# Substitutions in a nanobody against a DUF6968 protein

The binder, a nanobody, covers a surface where helices, strands and loops meet on its target, a DUF6968 domain-containing protein from Alphaproteobacteria. The structures and binding effects described here are plausible, but all are computed rather than measured.

Target sequence: MGTLCVERDIYCRRAGAWAKGNISVYQPFQDLKFDEKGDTWRCDISIEWQDFSCRKNHYGSNGYQALELALRLVPSLIAATDDFHKRNLALYSGDVILDSASLREFFHARLIGDV

Starting nanobody: QVQLVESGGGLVQSGDSLRLSCTASGRIVRLDLMGWYRQAPGKRRELVADIWISGIAKYADSVKGRFTISRDNTKDTVYLQMNSLKPEDTAVYYCNAISVDDVAGYWGKGTQVTVSS

Predicted complex (target, then binder):
């Protein structure tokens, strides 16, 4: 992972207790080893809580696009987790449990074709 | 919604090969990332390999050089070619797909791979 660009807290509940986790998105950098359709910029993502860890990246044609696409990927990565489906995640300790509706609202994500 | 169906698991001997397949069906949606995870009894589910719609693939260190992931975007199918299988590869293998537009992740029900010595 390179230099941190942005981060935010996420909380996971275990046995009724909330613990702080982290979503980190790192500064895009040019990865000249890779040139898929001219997409040589890479943005790394780290999502962690208690015993969960997910590391992904996204490529783009420039740093701006790589960052934008990485940010758009984050809520889908969260939605894929067991803790999300078990209603164990929140953006604030002891607050609104993340579900499909609130995940979209908090991350401002929309499906193509949704109104 | 979206359904993922795995096939190709089974019982094999150490050193054998297997090929897993996973096909997505149901609502038409772009599956940006598809991959394979595995879980052995008493262990956490771990990433084995994943592959972007563009063809970029990533592998767990424990399977590099032995496993190859590929996908056919026209069939919404991901494959895992598993060569030189070892007893420690014994696990239930789960197909996973991530859709950015759906803000969702999908999982298959899993297929058992058992490698005897």
């Amino acid at each position: 992972m390179g230099t941190l660009c942005v981060e935010r807290d996420i909380y996971c509940r275990r046995a009724g207790a909330w613990a702080k986790g982290n979503i980190s998105v790192y500064q895009p950098f040019q990865d000249l080893k890779f040139d898929e359709k001219g997409d040589t910029w890479r943005c790394d993502i780290s999502i962690e809580w208690q015993d969960f860890s997910c590391r992904k990246n996204h490529y783009g044609s420039n740093g701006y696009q790589a960052l934008e696409l990485a940010l758009r990927l984050v809520p889908s990565l969260i939605a894929a987790t067991d803790d999300f489906h078990k209603r164990n995640l929140a953006l604030y300790s002891g607050d609104v449990i993340l579900d499909s509706a609130s995940l979209r609202e908090f991350f401002h994500a929309r499906l193509i074709g949704d109104v | 919604q979206v359904q993922l169906v795995e096939s190709g698991g089974g019982l094999v001997q150490s050193g054998d090969s297997l090929r897993l397949s996973c096909t997505a069906s149901g609502r038409i949606v772009r599956l940006d990332l598809m991959g394979w995870y595995r879980q052995a009894p008493g262990k956490r589910r771990e990433l084995v390999a994943d592959i972007w719609i563009s063809g970029i693939a990533k592998y767990a260190d424990s399977v590099k050089g032995r496993f190859t992931i590929s996908r056919d975007n026209t069939k919404d199918t991901v494959y895992l070619q598993m060569n030189s299988l070892k007893p420690e590869d014994t696990a239930v293998y789960y197909c996973n797909a991530i859709s950015v537009d759906d803000v969702a992740g999908y999982w298959g029900k899993g297929t058992q791979v058992t490698v005897s010595s």

Numbering is sequential along each chain and follows no antibody scheme. Every substitution is in the binder, and each mutant is built on and compared with the baseline, the best design so far.

## Ile56 to Tyr, Val103 to Trp

Q: Ile56 in CDR2 rests on target Phe34 and Tyr59, and Val103 in CDR3 on target Pro75, Leu103, Arg104 and Ala109. What do Tyr56 and Trp103 do to predicted affinity?

A: They reduce it sharply. The mutant has no reliable binding pose, and either larger ring could be responsible.

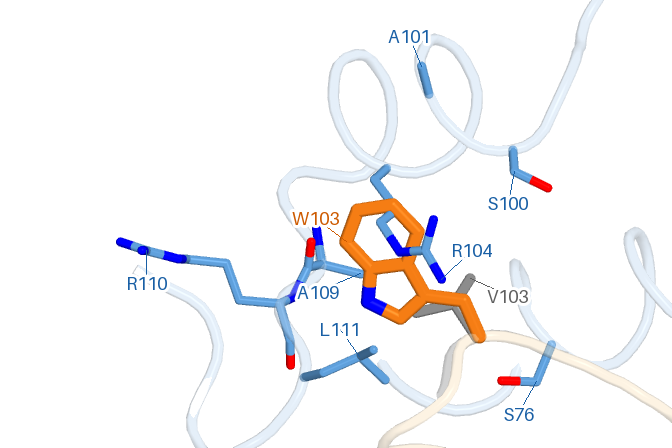
Val103 to Trp, overlaid on the earlier pose near target Arg104 and Ala109, with the old side chain gray, the new one orange and target residues blue. Here and below, any dashes link polar atoms that lie close in one sampled model; the description keeps to bonds found in a majority of the models.

## Ile56 to Tyr

Q: Ile56 touches target Phe34 and Tyr59. Does Tyr56 alone raise predicted binding?

A: It does, and this mutant becomes the baseline. Tyr56 keeps both partners, perhaps covering more of their rings, although binder Val103 loses target Ala109. This implicates Trp103 in the previous loss.

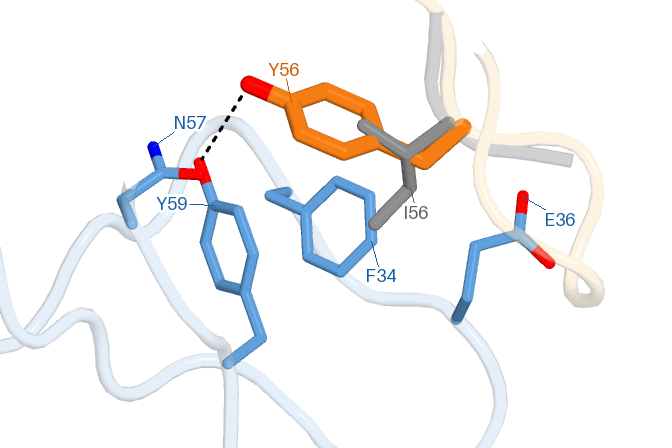
Ile56 to Tyr, with target Phe34 and Tyr59.

## Asp50 to Tyr, Tyr56 to Arg, Ala104 to Lys

Q: Asp50 in CDR2 forms a salt bridge with target Lys56, Tyr56 lies against target Phe34 and Tyr59, and Ala104 in CDR3 grazes target Ser76 and Ala79. Could Tyr50, Arg56 and Lys104 tighten the predicted hold?

A: No, it is far looser, with no dependable pose. Removing the acid while adding positive charges may suit target Lys56 poorly, but the effects cannot be separated.

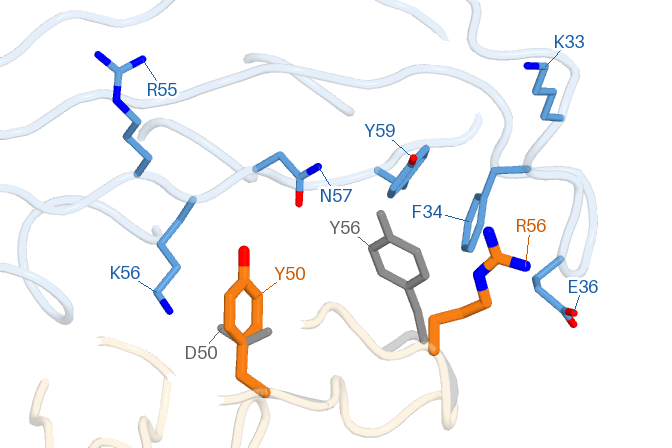
Tyr56 to Arg and Asp50 to Tyr, overlaid on the earlier pose near target Phe34, Lys56 and Tyr59.

## Asp50 to Asn, Tyr56 to Phe, Asp102 to Arg

Q: Asp50 pairs with target Lys56, Tyr56 contacts target Phe34 and Tyr59, and the backbone of Asp102 in CDR3 hydrogen-bonds to target Arg104. How do Asn50, Phe56 and Arg102 affect predicted affinity?

A: They reduce it greatly, leaving the pose uncertain. Asn cannot form a salt bridge, and Arg102 might repel target Arg104, though neither is tested alone.

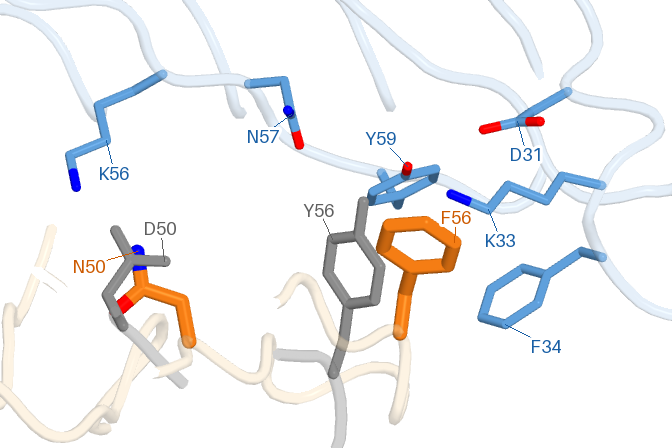
Tyr56 to Phe and Asp50 to Asn, with target Phe34, Lys56 and Tyr59.

## Trp52 to Phe, Lys58 to Gln

Q: In CDR2, Trp52 touches target His58 and Leu73, while Lys58 sits near the like charge of target Arg42. Say whether Phe52 with Gln58 raises predicted binding.

A: It does, and both join the baseline. Phe52 retains only target His58, and Gln58 hydrogen-bonds to target Asn57. Trading repulsion for a hydrogen bond plausibly helps, but the smaller ring may also contribute.

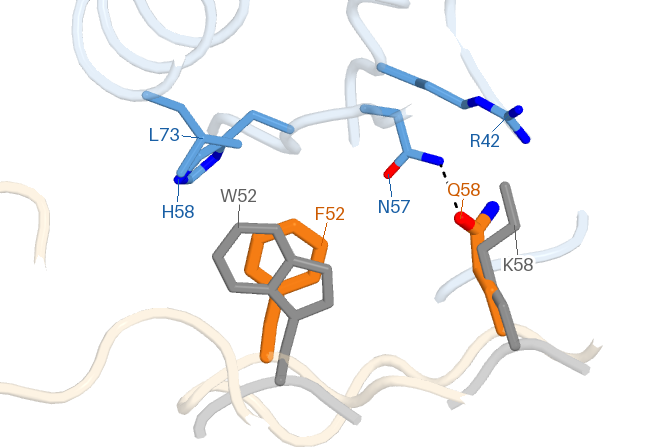
Trp52 to Phe and Lys58 to Gln, with target Arg42, Asn57, His58 and Leu73.

## Leu33 to Trp, Asn96 to Ile, Val103 to Trp

Q: Leu33 in CDR1 leans on target Lys56. In CDR3, Asn96 brushes target Ala80, and Val103 meets target Pro75, Leu103 and Arg104. Could Trp33, Ile96 and Trp103 give a tighter modelled hold?

A: No, a much looser one, without a credible pose. Trp103 is again suspect, possibly through crowding, though its companions may share the blame.

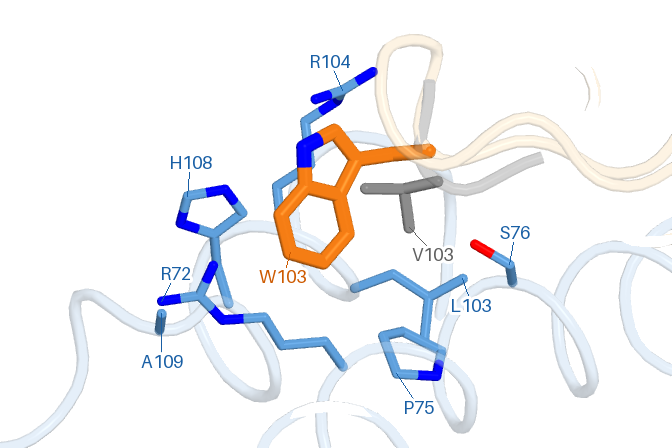
Val103 to Trp, overlaid on the earlier pose near target Pro75, Leu103 and Arg104.

## Asp102 to Gln

Q: Asp102 bonds through its backbone to target Arg104. What does Gln102 do to predicted affinity?

A: It leaves it about the same, so the baseline stands. Gln102 instead hydrogen-bonds to the backbone of target Ile112. Binder Asp101 also contacts that residue, and binder Arg27 forms a salt bridge with target Asp114. These new contacts bring no apparent net gain.

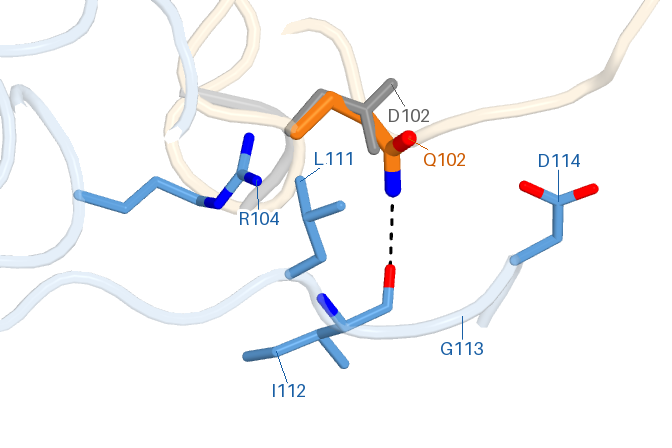
Asp102 to Gln, with target Arg104, Ile112 and Asp114.

## Asp102 to Glu

Q: Asp102 still has its backbone bond to target Arg104. Does the longer Glu102 raise predicted binding?

A: It doesn't; binding is essentially flat, and the baseline is unchanged. The bond persists, probably because a backbone contact depends little on side-chain length.

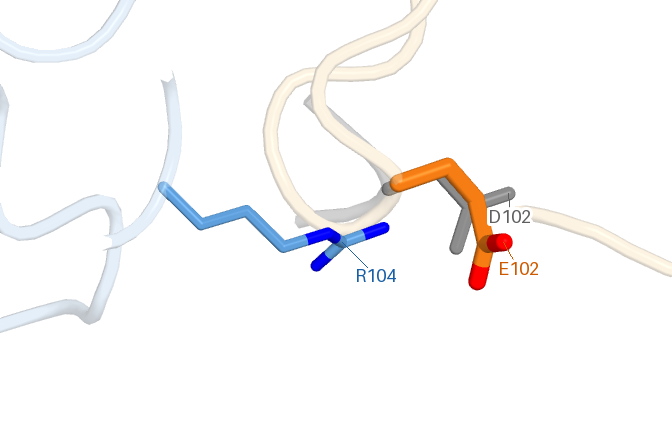
Asp102 to Glu, with target Arg104.

## Ile28 to Thr, Val100 to Ile, Asp102 to Glu

Q: Ile28 in CDR1 has no lasting target contact, Val100 in CDR3 sits against target Arg72 and Leu73, and Asp102 bonds to target Arg104. Could Thr28, Ile100 and Glu102 tighten the predicted hold?

A: Yes, and all three enter the baseline. Their contacts are unchanged. Ile100's extra carbon may fill space against the helix, but without a single mutant the credit stays unassigned.

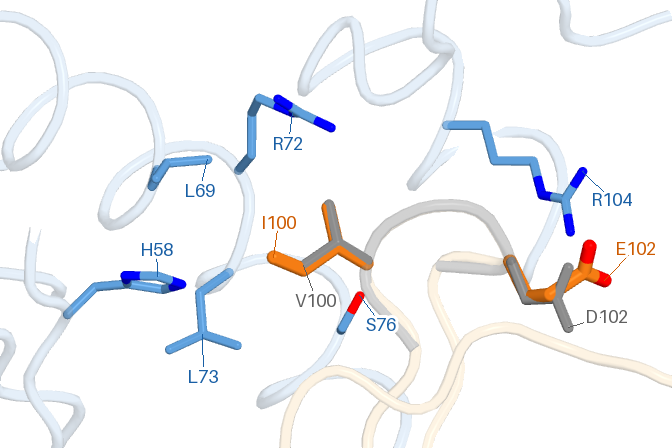
Val100 to Ile and Asp102 to Glu, with target Arg72, Leu73 and Arg104.

## Asp50 to Gly, Val103 to Tyr, Gly105 to Ala

Q: Asp50 pairs with target Lys56, and Val103 nestles among target Pro75, Leu103, Arg104 and, in this baseline, Ala109. Gly105 in CDR3 skims target Ser76, Ala79 and Ala80. What happens to predicted affinity with Gly50, Tyr103 and Ala105?

A: It falls steeply, and no trustworthy pose emerges. The missing salt bridge or the added bulk in CDR3 could each explain this.

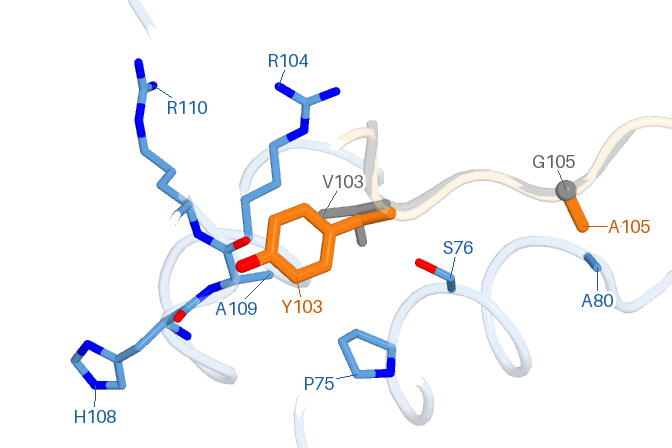
Val103 to Tyr and Gly105 to Ala, overlaid on the earlier pose near target Pro75, Ser76, Ala80 and Arg104.

## Gly105 to Met

Q: Gly105 makes only light contact with target Ser76, Ala79 and Ala80. Say whether Met105 raises predicted binding.

A: It doesn't; it lowers it greatly, and the pose becomes unreliable. There may be no room for a side chain beside the helix, or the loop may need glycine's flexibility.

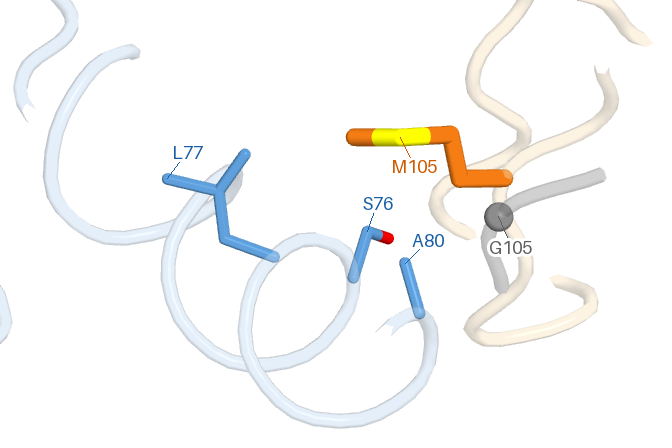
Gly105 to Met, with target Ser76, Leu77 and Ala80.

## Tyr56 to Val, Ile100 to Tyr, Asp101 to Lys

Q: Tyr56 touches target Phe34 and Tyr59, now also hydrogen-bonding to the latter. Ile100 rests on target Arg72 and Leu73, and Asp101 in CDR3 forms a salt bridge with that arginine. Could Val56, Tyr100 and Lys101 strengthen the modelled hold?

A: No, it is far weaker, with no convincing pose. Lys101 may turn attraction into repulsion, but two packing positions change as well.

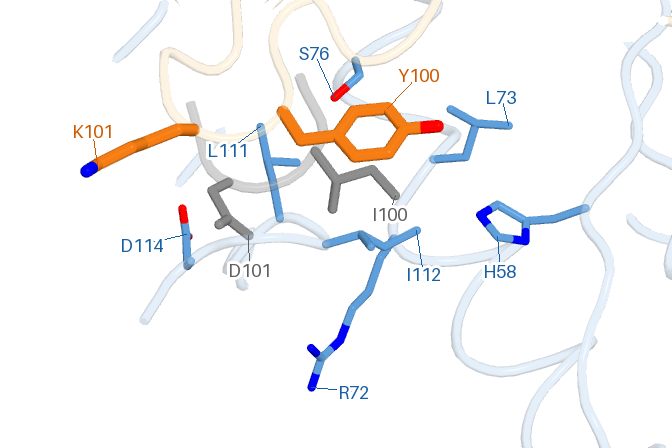
Ile100 to Tyr and Asp101 to Lys, with target Arg72 and Leu73.

## Ala104 to Tyr, Gly105 to Asn

Q: Ala104 and Gly105 both graze target Ser76 and Ala79, and Gly105 also reaches target Ala80. What do Tyr104 and Asn105 do to predicted affinity?

A: They reduce it heavily, and the pose is in doubt. As with Met105, the likely trouble is bulk where the loop runs close to the helix.

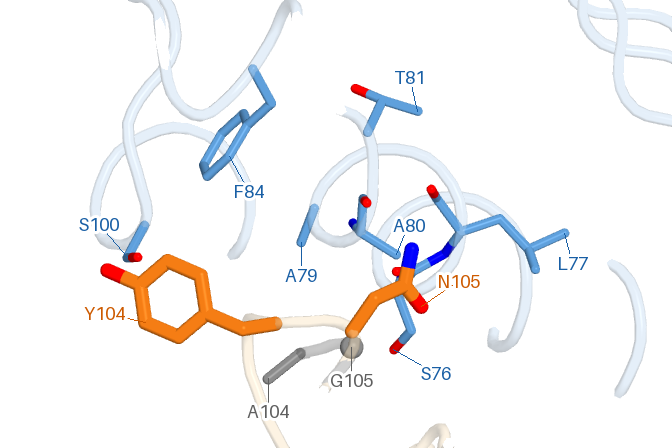
Ala104 to Tyr and Gly105 to Asn, overlaid on the earlier pose near target Ser76, Ala79 and Ala80.

## Tyr56 to Gly, Asp101 to Ser, Gly105 to Val

Q: Tyr56 engages target Phe34 and Tyr59, Asp101 pairs with target Arg72, and Gly105 skims target Ser76, Ala79 and Ala80. Do Gly56, Ser101 and Val105 raise predicted binding?

A: They don't; they lower it drastically, leaving no secure pose. Lost packing, a lost charge and crowding are all possible causes.

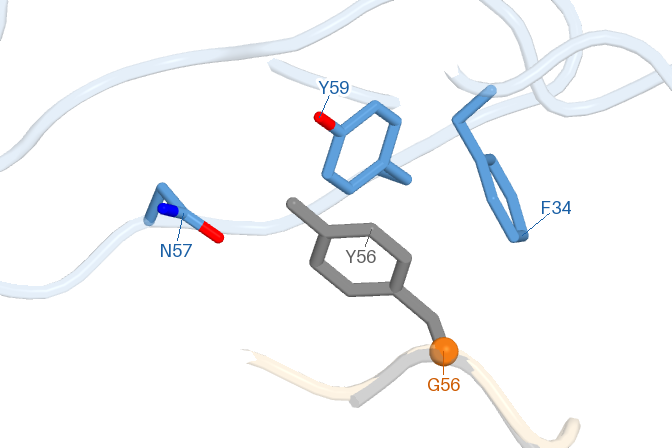
Tyr56 to Gly, overlaid on the earlier pose near target Phe34 and Tyr59.

## Ile100 to Thr

Q: Ile100 lies against target Arg72 and Leu73. Could Thr100 give a tighter predicted hold?

A: No, a much looser one. Thr100 keeps target Leu73, which binder Phe52 now also touches, but loses target Arg72. Since the similarly sized Val reached both, threonine's polar hydroxyl probably suits this spot poorly.

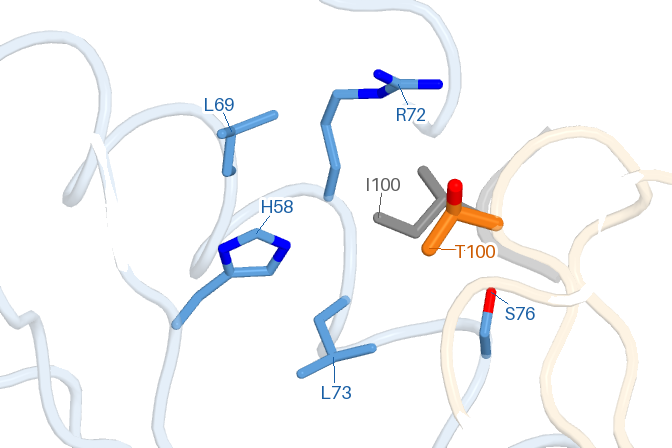
Ile100 to Thr, with target Arg72 and Leu73.

## Tyr56 to Leu

Q: Tyr56 presses on target Phe34 and Tyr59 and hydrogen-bonds to the latter. What does Leu56 do to predicted affinity?

A: It raises it, and this mutant becomes the baseline. Leu56 gives up the hydrogen bond but keeps both partners, and binder Phe52 gains contact with target Tyr59. With Leu ahead of Tyr, and Tyr earlier ahead of Ile, shape seems to matter more than size or aromaticity.

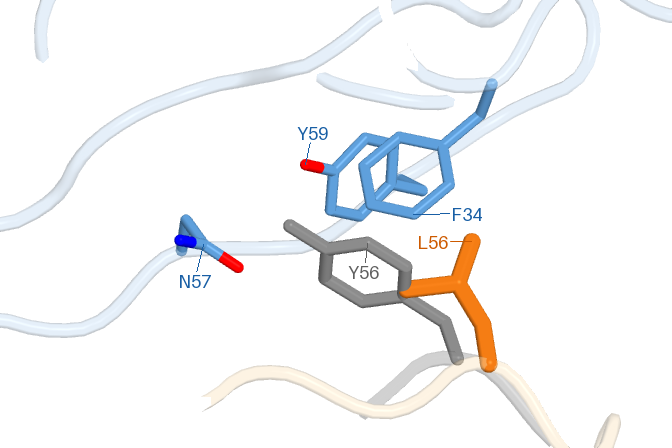
Tyr56 to Leu, with target Phe34 and Tyr59.

## Gln58 to His

Q: Gln58 hydrogen-bonds to target Asn57. Say whether His58 raises predicted binding.

A: It doesn't; it lowers it greatly, so the baseline stands. His58 keeps the bond and also rests against target Asn57, but binder Phe52 loses target Tyr59, and binder Ala104 loses a backbone hydrogen bond to target Ser76. The rigid ring may shift the whole binder, though the local contacts do not explain the drop.

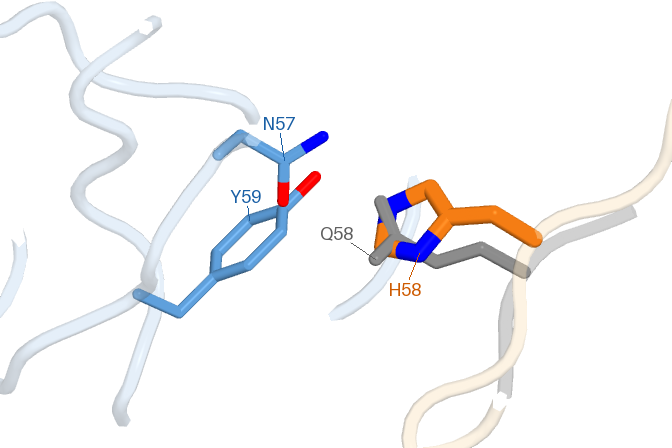
Gln58 to His, with target Asn57 and Tyr59.

## What this target wants from a binder

The best design carries Ile28 to Thr, Trp52 to Phe, Ile56 to Leu, Lys58 to Gln, Val100 to Ile and Asp102 to Glu. It is predicted to bind far better than the starting nanobody, with a confidently modelled interface.

Final nanobody: QVQLVESGGGLVQSGDSLRLSCTASGRTVRLDLMGWYRQAPGKRRELVADIFISGLAQYADSVKGRFTISRDNTKDTVYLQMNSLKPEDTAVYYCNAISIDEVAGYWGKGTQVTVSS

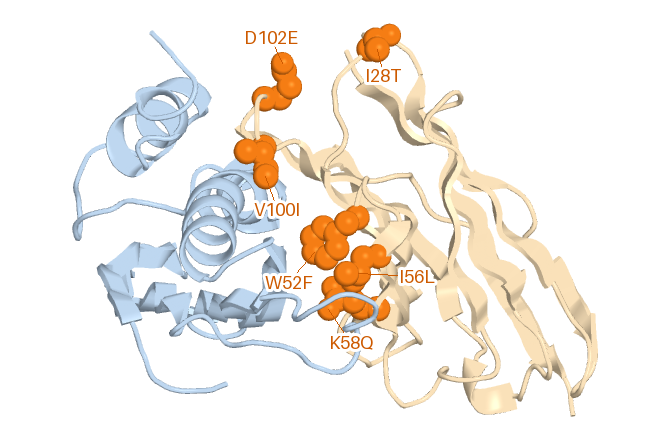
The final complex, with the target pale blue, the binder pale orange and the side chains that differ from the start as orange spheres.

On the target's strands and neighboring loop, the predictions favor nonpolar packing from CDR2: Leu56 against target Phe34 and Tyr59, and Phe52 against target His58 and Tyr59. Beside them, they favor the neutral, flexible Gln58 bonded to target Asn57. Binder Leu33, Tyr37 and Asp50 surround target Lys56.

On the helices, they favor modest aliphatic side chains from CDR3: Ile98 on target Ser76 and Leu77, Ile100 on target Arg72 and Leu73, and Val103 on target Pro75, Leu103 and Arg104. The backbones of binder Ser99 and Ala104 bond to target Ser76, and binder Trp107 bonds to the backbone of target Ala80. Position 102 accepts Asp, Glu or Gln.

The predictions also favor keeping Gly105 and the acids Asp50 and Asp101, which pair with target Lys56 and Arg72, although those acids are only ever replaced alongside other residues. The clearest substitutions to avoid in the binder are Thr100, His58 and Met105, each costly on its own. Large rings at position 103 and added bulk at 104 also look unfavorable, on evidence from combined substitutions.